# A nanobody against the helix and strand of an EthD domain

The nanobody covers a patch of a bacterial EthD domain-containing protein where a helical stretch lies beside a β-strand. The helical part mixes acidic and hydrophobic side chains, while the strand offers an arginine and backbone groups available for hydrogen bonding.

Target: MHIAILVRRLREGMGYEDFVKAWYPDKGFGFASGRGPIVATSVADPREIVTVALFELKPGEEMDAAMERIAEQEAVRHDRIEQVIESTSLRGLYEANEEFDFASDESVAAGRPDYVERS

Starting nanobody: EVQLVESGGGLVQPGGSLRLSCAASGRTISTYDVGWFRQAPGQEREFVALIRFSGGRTDYSDSAKGRFTISRDNAKNTVYLQMNSLKPEDTGVYFCAARRWLMDEFLYWGQGTQVTVSS

Here is the predicted structure of the unmutated complex.
């Protein structure tokens, strides 16, 4: 499972819907599975947008090969995005280790790893 | 993974020109952002120029603007740095570096080519 996180700043006069129009892909990326992306606006700055995507590559596919496979589509999409943003302040690609659920006492207790001491 | 080899460095008089080449192998360079960096003896490595994987978008350091031009030839799997109006301050080892378009960190570096501008 991989996580892609981008934090971008909209150009003055651009809003959330302008971003989504530019950012939405014409077709899927052909990942084995995924969640999101989640698109969020900063609570402090309405021009700051974060996108968070979780995805699995196809079995046996390496990241560089996946990036090459989608590159032509992505080049067009990123050119559209550049028309509505003025900067990208974070661009990160991560390997997900673990997903936790801290919503309740029950989910914390049920999901506690053996190496984490009970309080 | 992508491998990078710089060439075109040398000795040049002030006001002269050089064209550096960054030849890539192992992967197509078309899916990478490519940058040029330089390092003078006793100094930290500094950013010179960047060309993004899409749209022909470029960025330059203040010292490079108006004098240097970064370009890409995807058919030759090569990125160029045209350096005009060279000054003694431009002396150093020039490195090309590549990053995936989804991340900020440059993970792939060439070994460098020496540029010497002698007064």
């Amino acid at each position: 499972m991989h996580i892609a996180i981008l934090v971008r700043r909209l150009r003055e006069g651009m809003g959330y819907e302008d971003f989504v129009k530019a950012w939405y892909p014409d077709k899927g990326f052909g990942f084995a599975s995924g969640r999101g992306p989640i698109v969020a606006t900063s609570v402090a700055d309405p021009r700051e947008i974060v996108t968070v995507a979780l995805f699995e590559l196809k079995p046996g596919e390496e990241m560089d090969a996946a990036m090459e496979r989608i590159a032509e589509q992505e080049a067009v999409r990123h050119d559209r995005i550049e028309q509505v943003i003025e900067s990208t302040s974070l661009r990160g690609l991560y390997e997900a280790n673990e997903e936790f659920d801290f919503a309740s006492d029950e989910s914390v207790a049920a999901g506690r790893p053996d190496y984490v001491e009970r309080s | 993974e992508v491998q990078l080899v710089e060439s075109g460095g040398g000795l040049v008089q002030p006001g002269g020109s050089l064209r550096l080449s960054c030849a890539a192998s192992g992967r197509t360079i078309s899916t990478y952002d490519v940058g040029w960096f330089r390092q003078a003896p006793g100094q930290e490595r500094e950013f010179v120029a960047l060309i993004r994987f899409s749209g022909g978008r470029t960025d330059y350091s203040d010292s490079a603007k108006g004098r240097f031009t970064i370009s890409r030839d995807n058919a030759k799997n090569t990125v160029y740095l045209q350096m005009n109006s060279l000054k003694p301050e431009d002396t150093g080892v020039y490195f090309c570096a590549a990053r995936r378009w989804l991340m900020d960190e440059f993970l792939y570096w060439g070994q460098g080519t020496q540029v010497t501008v002698s007064s």

All structures and binding outcomes here are computed predictions, not measurements. Numbering runs sequentially along each chain and follows no antibody scheme. Every change is made in the binder, starting from the baseline, the best design so far.

## 1. Positions 57 and 100

Arginine 57 goes to glutamine and arginine 100 to lysine. In CDR2, Arg57 forms salt bridges with the target's Asp79 and Glu82; in CDR3, Arg100 pairs with its Asp64 and touches Met63. Predicted binding after these changes is weaker, and the baseline stays.

No reliable complex emerges. Losing the charge at 57 is a plausible cause, but the changes cannot be separated.

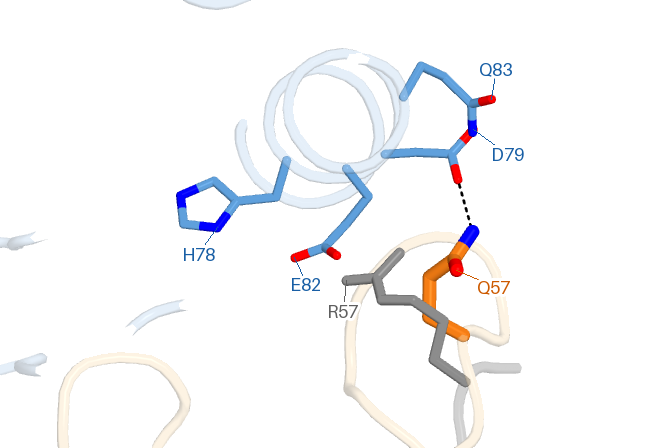
Arginine 57 (gray) to glutamine (orange), with target residues His78, Asp79, Glu82 and Gln83 in blue. Only one of the repeated predictions is pictured each time, with dashes for its possible hydrogen bonds; the discussion ignores those that don't recur across predictions.

## 2. Positions 102 and 104

Leucine 102 goes to valine and aspartate 104 to glutamate. Leu102 touches the target's Met67 and pairs backbones with Gly92, while Asp104 holds its Arg91 by charge, packing and hydrogen bonds. This variant is predicted to engage the target more strongly than the baseline, and replaces it.

Val102 keeps leucine's contacts and adds target Leu93; Glu104 keeps only the salt bridge. Valine's preference for extended backbone may suit the strand pairing, though neither change is tested alone.

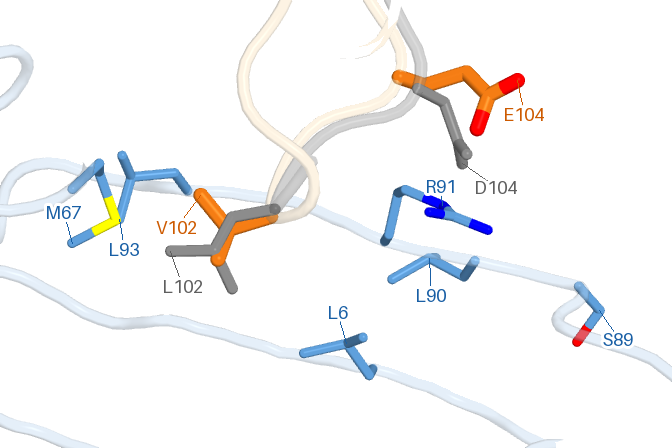
Leucine 102 to valine and aspartate 104 to glutamate, with target Met67, Arg91 and Leu93.

## 3. Position 100

Next is arginine 100 to tyrosine. The arginine now binds the side chain and backbone of target Asp64 and lies against Met67 and Glu68. The change seems to help predicted binding and is carried forward.

Tyr100 keeps the hydrogen bond to the Asp64 backbone and settles among the target's Met63, Asp64, Met67 and Leu93. Covering this largely hydrophobic patch with a ring is apparently worth more than the salt bridge.

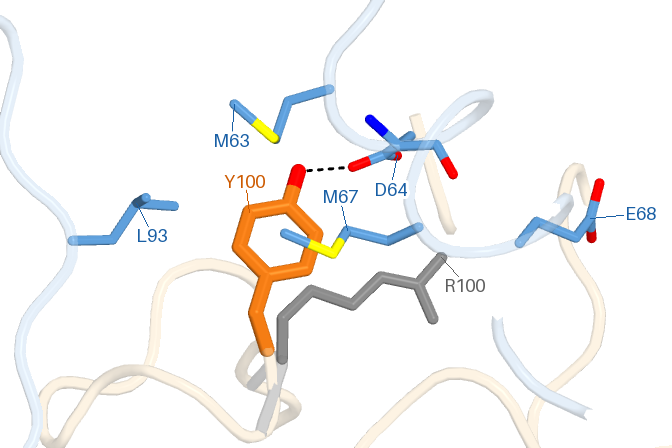
Arginine 100 to tyrosine, with target Met63, Asp64, Met67 and Leu93.

## 4. Positions 31 and 102

Threonine 31 goes to valine and valine 102 to tyrosine. Thr31, in CDR1, rests on target Met67 and Glu68; Val102 contacts Gly92 and Leu93. The prediction flags an affinity loss, so neither is kept.

Val31 trades Met67 for Ala71. Tyr102 keeps the backbone pairing but leaves Leu93, touching target Leu6 and Met67 and hydrogen-bonding to Glu74 and Arg77. The binder's Thr28 and Gly55 lose hydrogen bonds, so accommodating the pair may disturb the neighbouring loops.

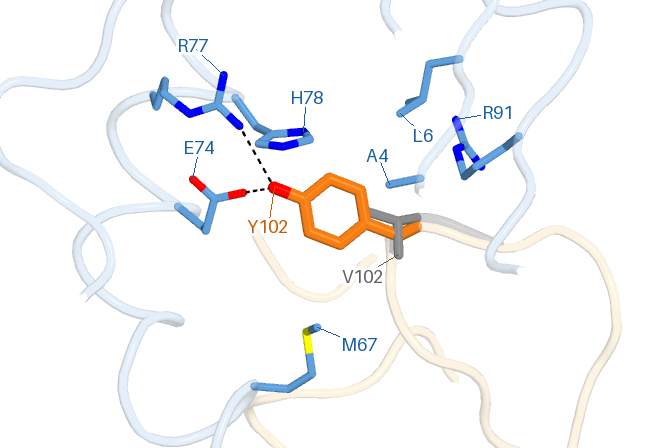
Valine 102 to tyrosine, with target Leu6, Met67, Glu74 and Arg77.

## 5. Positions 27 and 101

Arginine 27 goes to histidine and tryptophan 101 to leucine. Arg27 lies over target Asp64, Ala65 and Glu68. Trp101 spans the target's Met67, Ile70, Ala71, Glu74 and His78, and its backbone bonds to Arg91. My read of the prediction is a large loss in affinity, and the baseline stands.

The variant has no dependable placement. Leucine probably cannot fill the indole's space, and losing a positive charge at 27 may also matter.

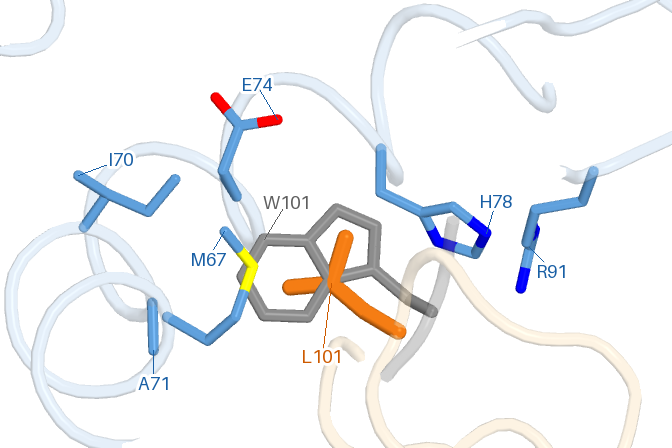
Tryptophan 101 to leucine, with target Met67, Ile70, Glu74 and His78.

## 6. Position 100

Tyrosine 100 goes to glycine, at the contact with target Met63, Asp64, Met67 and Leu93. Computed binding after this change is far weaker, so tyrosine stays.

There is no trustworthy structure to inspect, but this single change isolates the position's importance. Glycine presumably uncovers the patch and loosens CDR3.

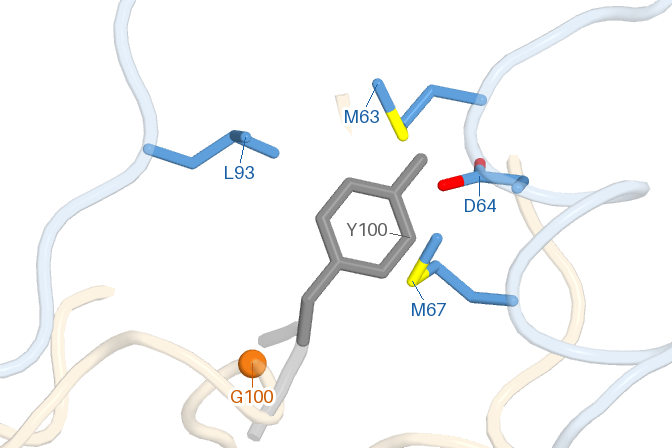
Tyrosine 100 to glycine, with target Met63, Asp64, Met67 and Leu93.

## 7. Positions 54 and 108

Serine 54 goes to alanine and tyrosine 108 to leucine. Ser54 touches target Ala75 and hydrogen-bonds to Asp79; Tyr108 only grazes Asp64. The modelled variant engages the target less strongly than the baseline and is dropped.

Ala54 merely brushes the helix, and Leu108 makes no lasting contact. Salt bridges from binder Arg57 to Asp79 and binder Glu104 to Arg91 also disappear. The serine hydroxyl may help seat CDR2, although either change could be responsible.

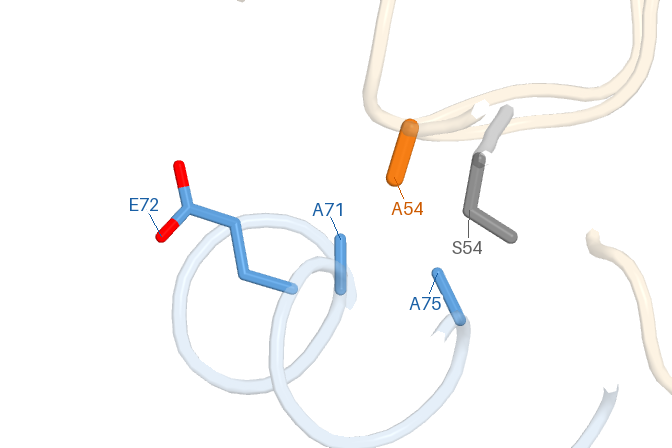
Serine 54 to alanine, with the old binder superposed on the new pose beside target Ala71, Glu72 and Ala75.

## 8. Positions 54 and 104

Serine 54 goes to asparagine and glutamate 104 back to aspartate. Ser54 contacts target Ala75 and Asp79, and Glu104 in this baseline holds Arg91 by backbone pairing and charge. The pair seems to help predicted binding, and this becomes the baseline.

Asn54 keeps serine's contacts and adds target His78. Asp104 regains its packing on Arg91 and a further hydrogen bond to that backbone, while binder Arg52 gains a salt bridge to Glu82. A closer fit at either site could explain the gain.

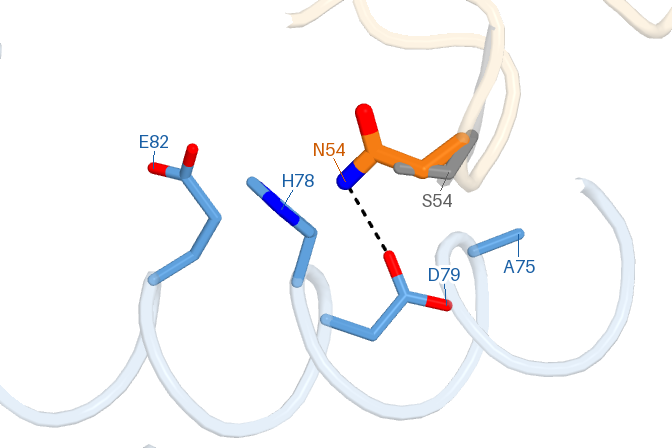
Serine 54 to asparagine, with target Ala75, His78, Asp79 and Glu82.

## 9. Positions 32 and 57

Tyrosine 32 goes to lysine and arginine 57 to glutamate. Tyr32 scarcely reaches target Asp64, whereas Arg57 pairs with Asp79 and leans on Glu82. The flag here is a predicted affinity loss, leaving the baseline unchanged.

Lys32 forms a salt bridge with Asp64, but Glu57 finds no stable partner, and binder Arg27 and Thr28 lose contacts with Glu68. Putting an acid beside Asp79 and Glu82 likely costs more than the new bridge returns.

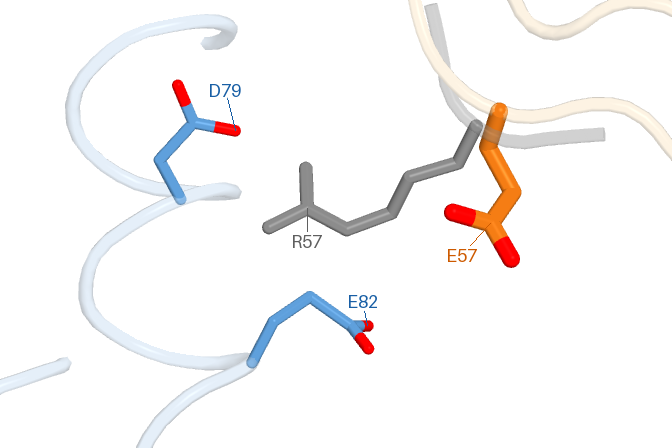
Arginine 57 to glutamate, with target Asp79 and Glu82.

## 10. Positions 31 and 105

Threonine 31 goes to leucine and glutamate 105 to histidine. Thr31 sits against target Met67 and Glu68, and Glu105 skims Arg91. I read the computed result as a large affinity loss, and both are discarded.

Leu31 touches only Glu68, His105 has no persistent contact, and binder Arg27 and Thr28 again lose contacts with Glu68. Leucine may crowd CDR1, but the contacts do not explain so large a drop.

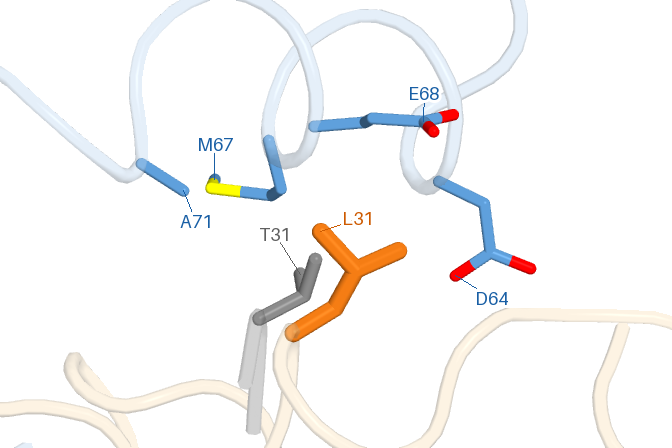
Threonine 31 to leucine, with target Asp64, Met67, Glu68 and Ala71.

## 11. Positions 55 and 100

Glycine 55 goes to serine and tyrosine 100 to valine. Gly55 lightly touches target Asp79, and Tyr100 covers the patch around Met63 and Met67. Binding after these changes is predicted to be far weaker, and the baseline holds.

No convincing bound arrangement appears. Valine is probably too short to replace the ring, consistent with glycine at 100, though Ser55 may contribute.

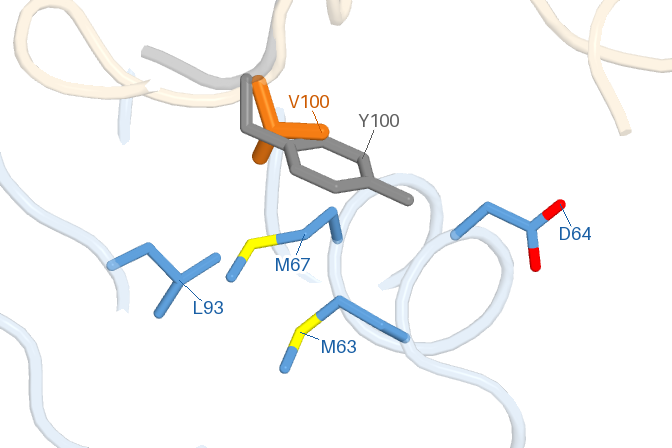
Tyrosine 100 to valine, with the variant superposed on the earlier pose beside target Met63, Asp64, Met67 and Leu93.

## 12. Position 108

Tyrosine 108 to leucine now comes alone, replacing a ring that just reaches target Asp64. This variant is expected to engage the target less strongly than the baseline and is not kept.

Leu108 makes no steady contact, while binder Arg27 loses its packing on Glu68 and Thr31 leaves Met67. The tyrosine may support CDR1 indirectly, which also cautions against blaming alanine alone in variant 7.

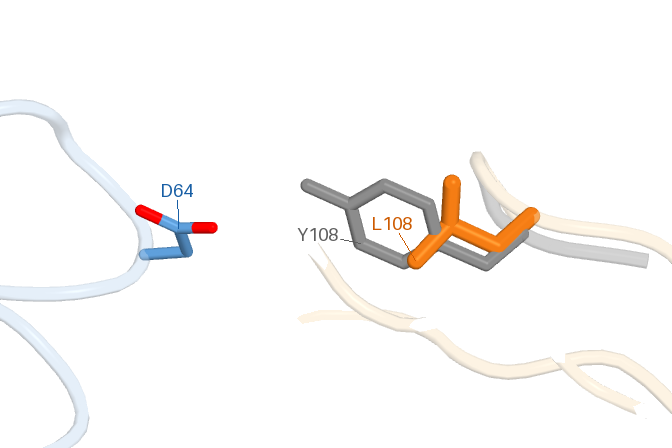
Tyrosine 108 to leucine, with target Asp64.

## 13. Positions 54 and 57

Asparagine 54 goes to arginine and arginine 57 to proline. Asn54 contacts target Ala75, His78 and Asp79; Arg57 contacts Asp79 and Glu82. The pair seems to hurt predicted binding and is set aside.

Arg54 lies on target Ala71, Glu72 and Ala75, and Pro57 has no regular partner. Neither holds Asp79, suggesting that moving the positive charge along the loop does not replace the original arrangement.

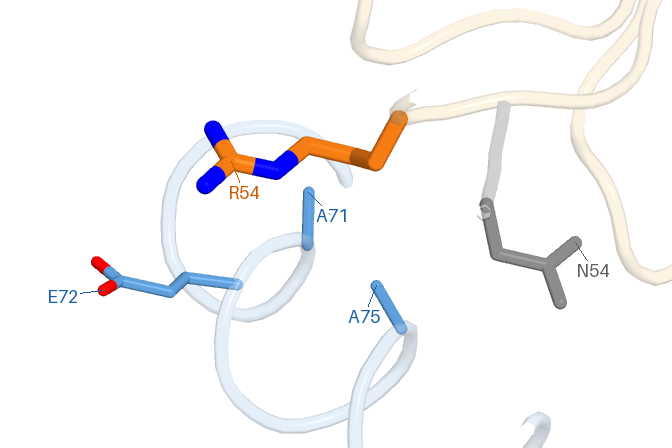
Asparagine 54 to arginine, with the old binder superposed on the new pose beside target Ala71, Glu72 and Ala75.

## 14. Position 104

Aspartate 104 goes to tyrosine. The aspartate engages both the backbone and the charged side chain of target Arg91. The prediction flags a loss of affinity, so aspartate remains.

Tyr104 preserves the backbone pairing, lies against target Leu90 and Arg91, and hydrogen-bonds to the Thr88 backbone. These contacts apparently cannot repay the salt bridge, which both aspartate and glutamate supply.

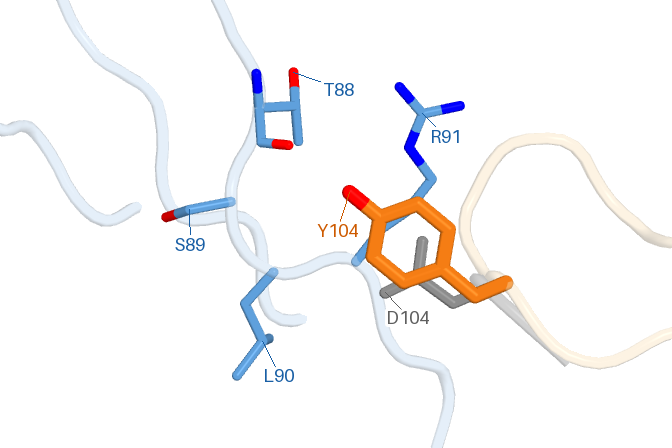
Aspartate 104 to tyrosine, with target Thr88, Ser89, Leu90 and Arg91.

## 15. Positions 28 and 31

Threonine 28 goes to serine and threonine 31 to glutamine. Thr28 holds target Glu68 through packing and hydrogen bonds, and Thr31 touches Met67 and Glu68. My read is a loss in predicted affinity, and both threonines stay.

Ser28 keeps only its backbone hydrogen bond. Gln31 retains its packing and bonds to the target's Asp64 backbone, but binder Arg27 no longer rests on Glu68. A looser hold on Glu68 may be the cause.

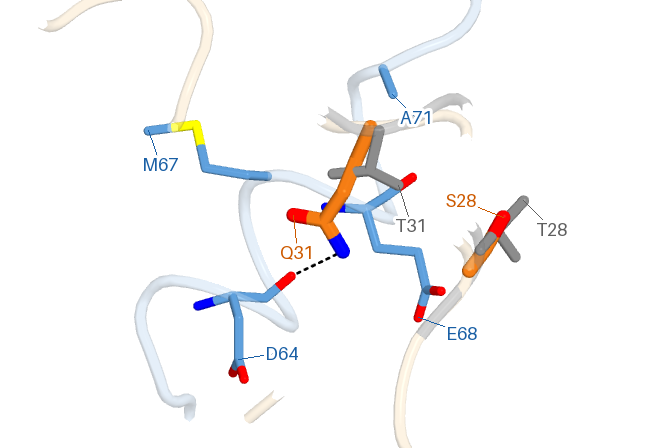
Threonine 28 to serine and threonine 31 to glutamine, with target Asp64, Met67 and Glu68.

## 16. Positions 55 and 100

Glycine 55 goes to leucine and tyrosine 100 to leucine. Gly55 grazes target Asp79, while Tyr100 contacts Met63, Asp64, Met67 and Leu93. Modelled binding after these changes is weaker, and the baseline is retained.

Leu55 rests against Asp79. Leu100 still touches Asp64 and Met67 but loses Met63, Leu93 and the hydrogen bond. It looks like a partial substitute for the ring, though Leu55's share is unknown.

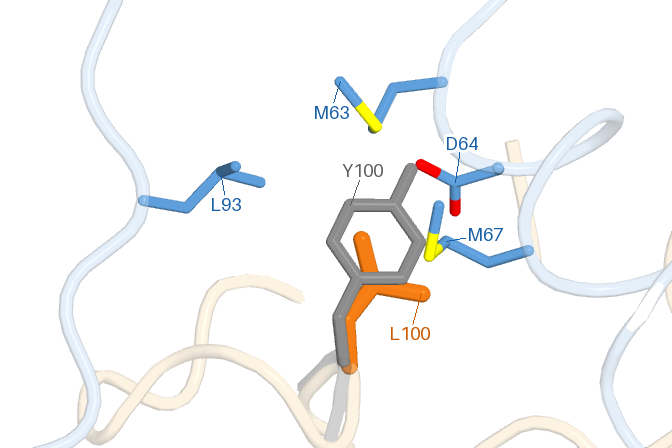
Tyrosine 100 to leucine, with target Met63, Asp64, Met67 and Leu93.

## What the target asks of a binder

The best design is variant 8, predicted to bind far better than the start, with a confidently modelled interface. Its net changes are serine 54 to asparagine, arginine 100 to tyrosine and leucine 102 to valine.

Final nanobody: EVQLVESGGGLVQPGGSLRLSCAASGRTISTYDVGWFRQAPGQEREFVALIRFNGGRTDYSDSAKGRFTISRDNAKNTVYLQMNSLKPEDTGVYFCAARYWVMDEFLYWGQGTQVTVSS

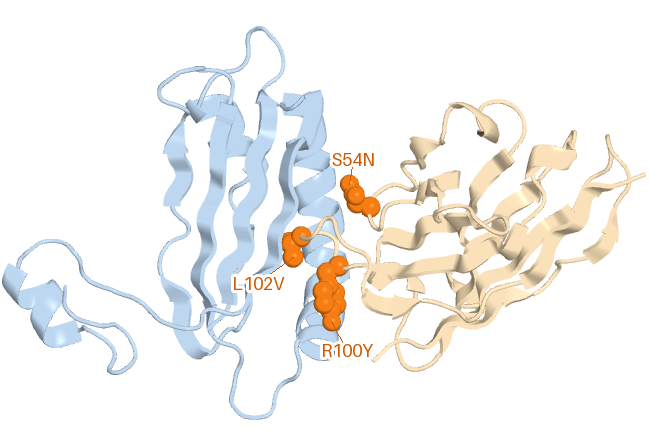
The final complex, with the target pale blue, the binder pale orange and side chains that differ from the start as orange spheres.

The predictions favor a hydrophobic CDR3 core with polar contacts on either side. The clearest preferences, each isolated by a single change, are tyrosine at 100 over the target's Met63, Met67 and Leu93, an acid at 104 facing its Arg91, and tyrosine over leucine at the peripheral position 108.

Paired changes give less direct support to the binder's broad Trp101 against the helix and compact Val102 along the strand. They also favor hydrogen-bonding Asn54 and positive Arg57 near the target's Asp79, and Arg27 with threonines at 28 and 31 around its Glu68.

The predictions argue against smaller aliphatic residues at 100 or 101, removing the charge at 57 or 104, and enlarging 31 or 102. They also discourage gaining a new contact at the expense of the hold on the target's Glu68 or Asp79.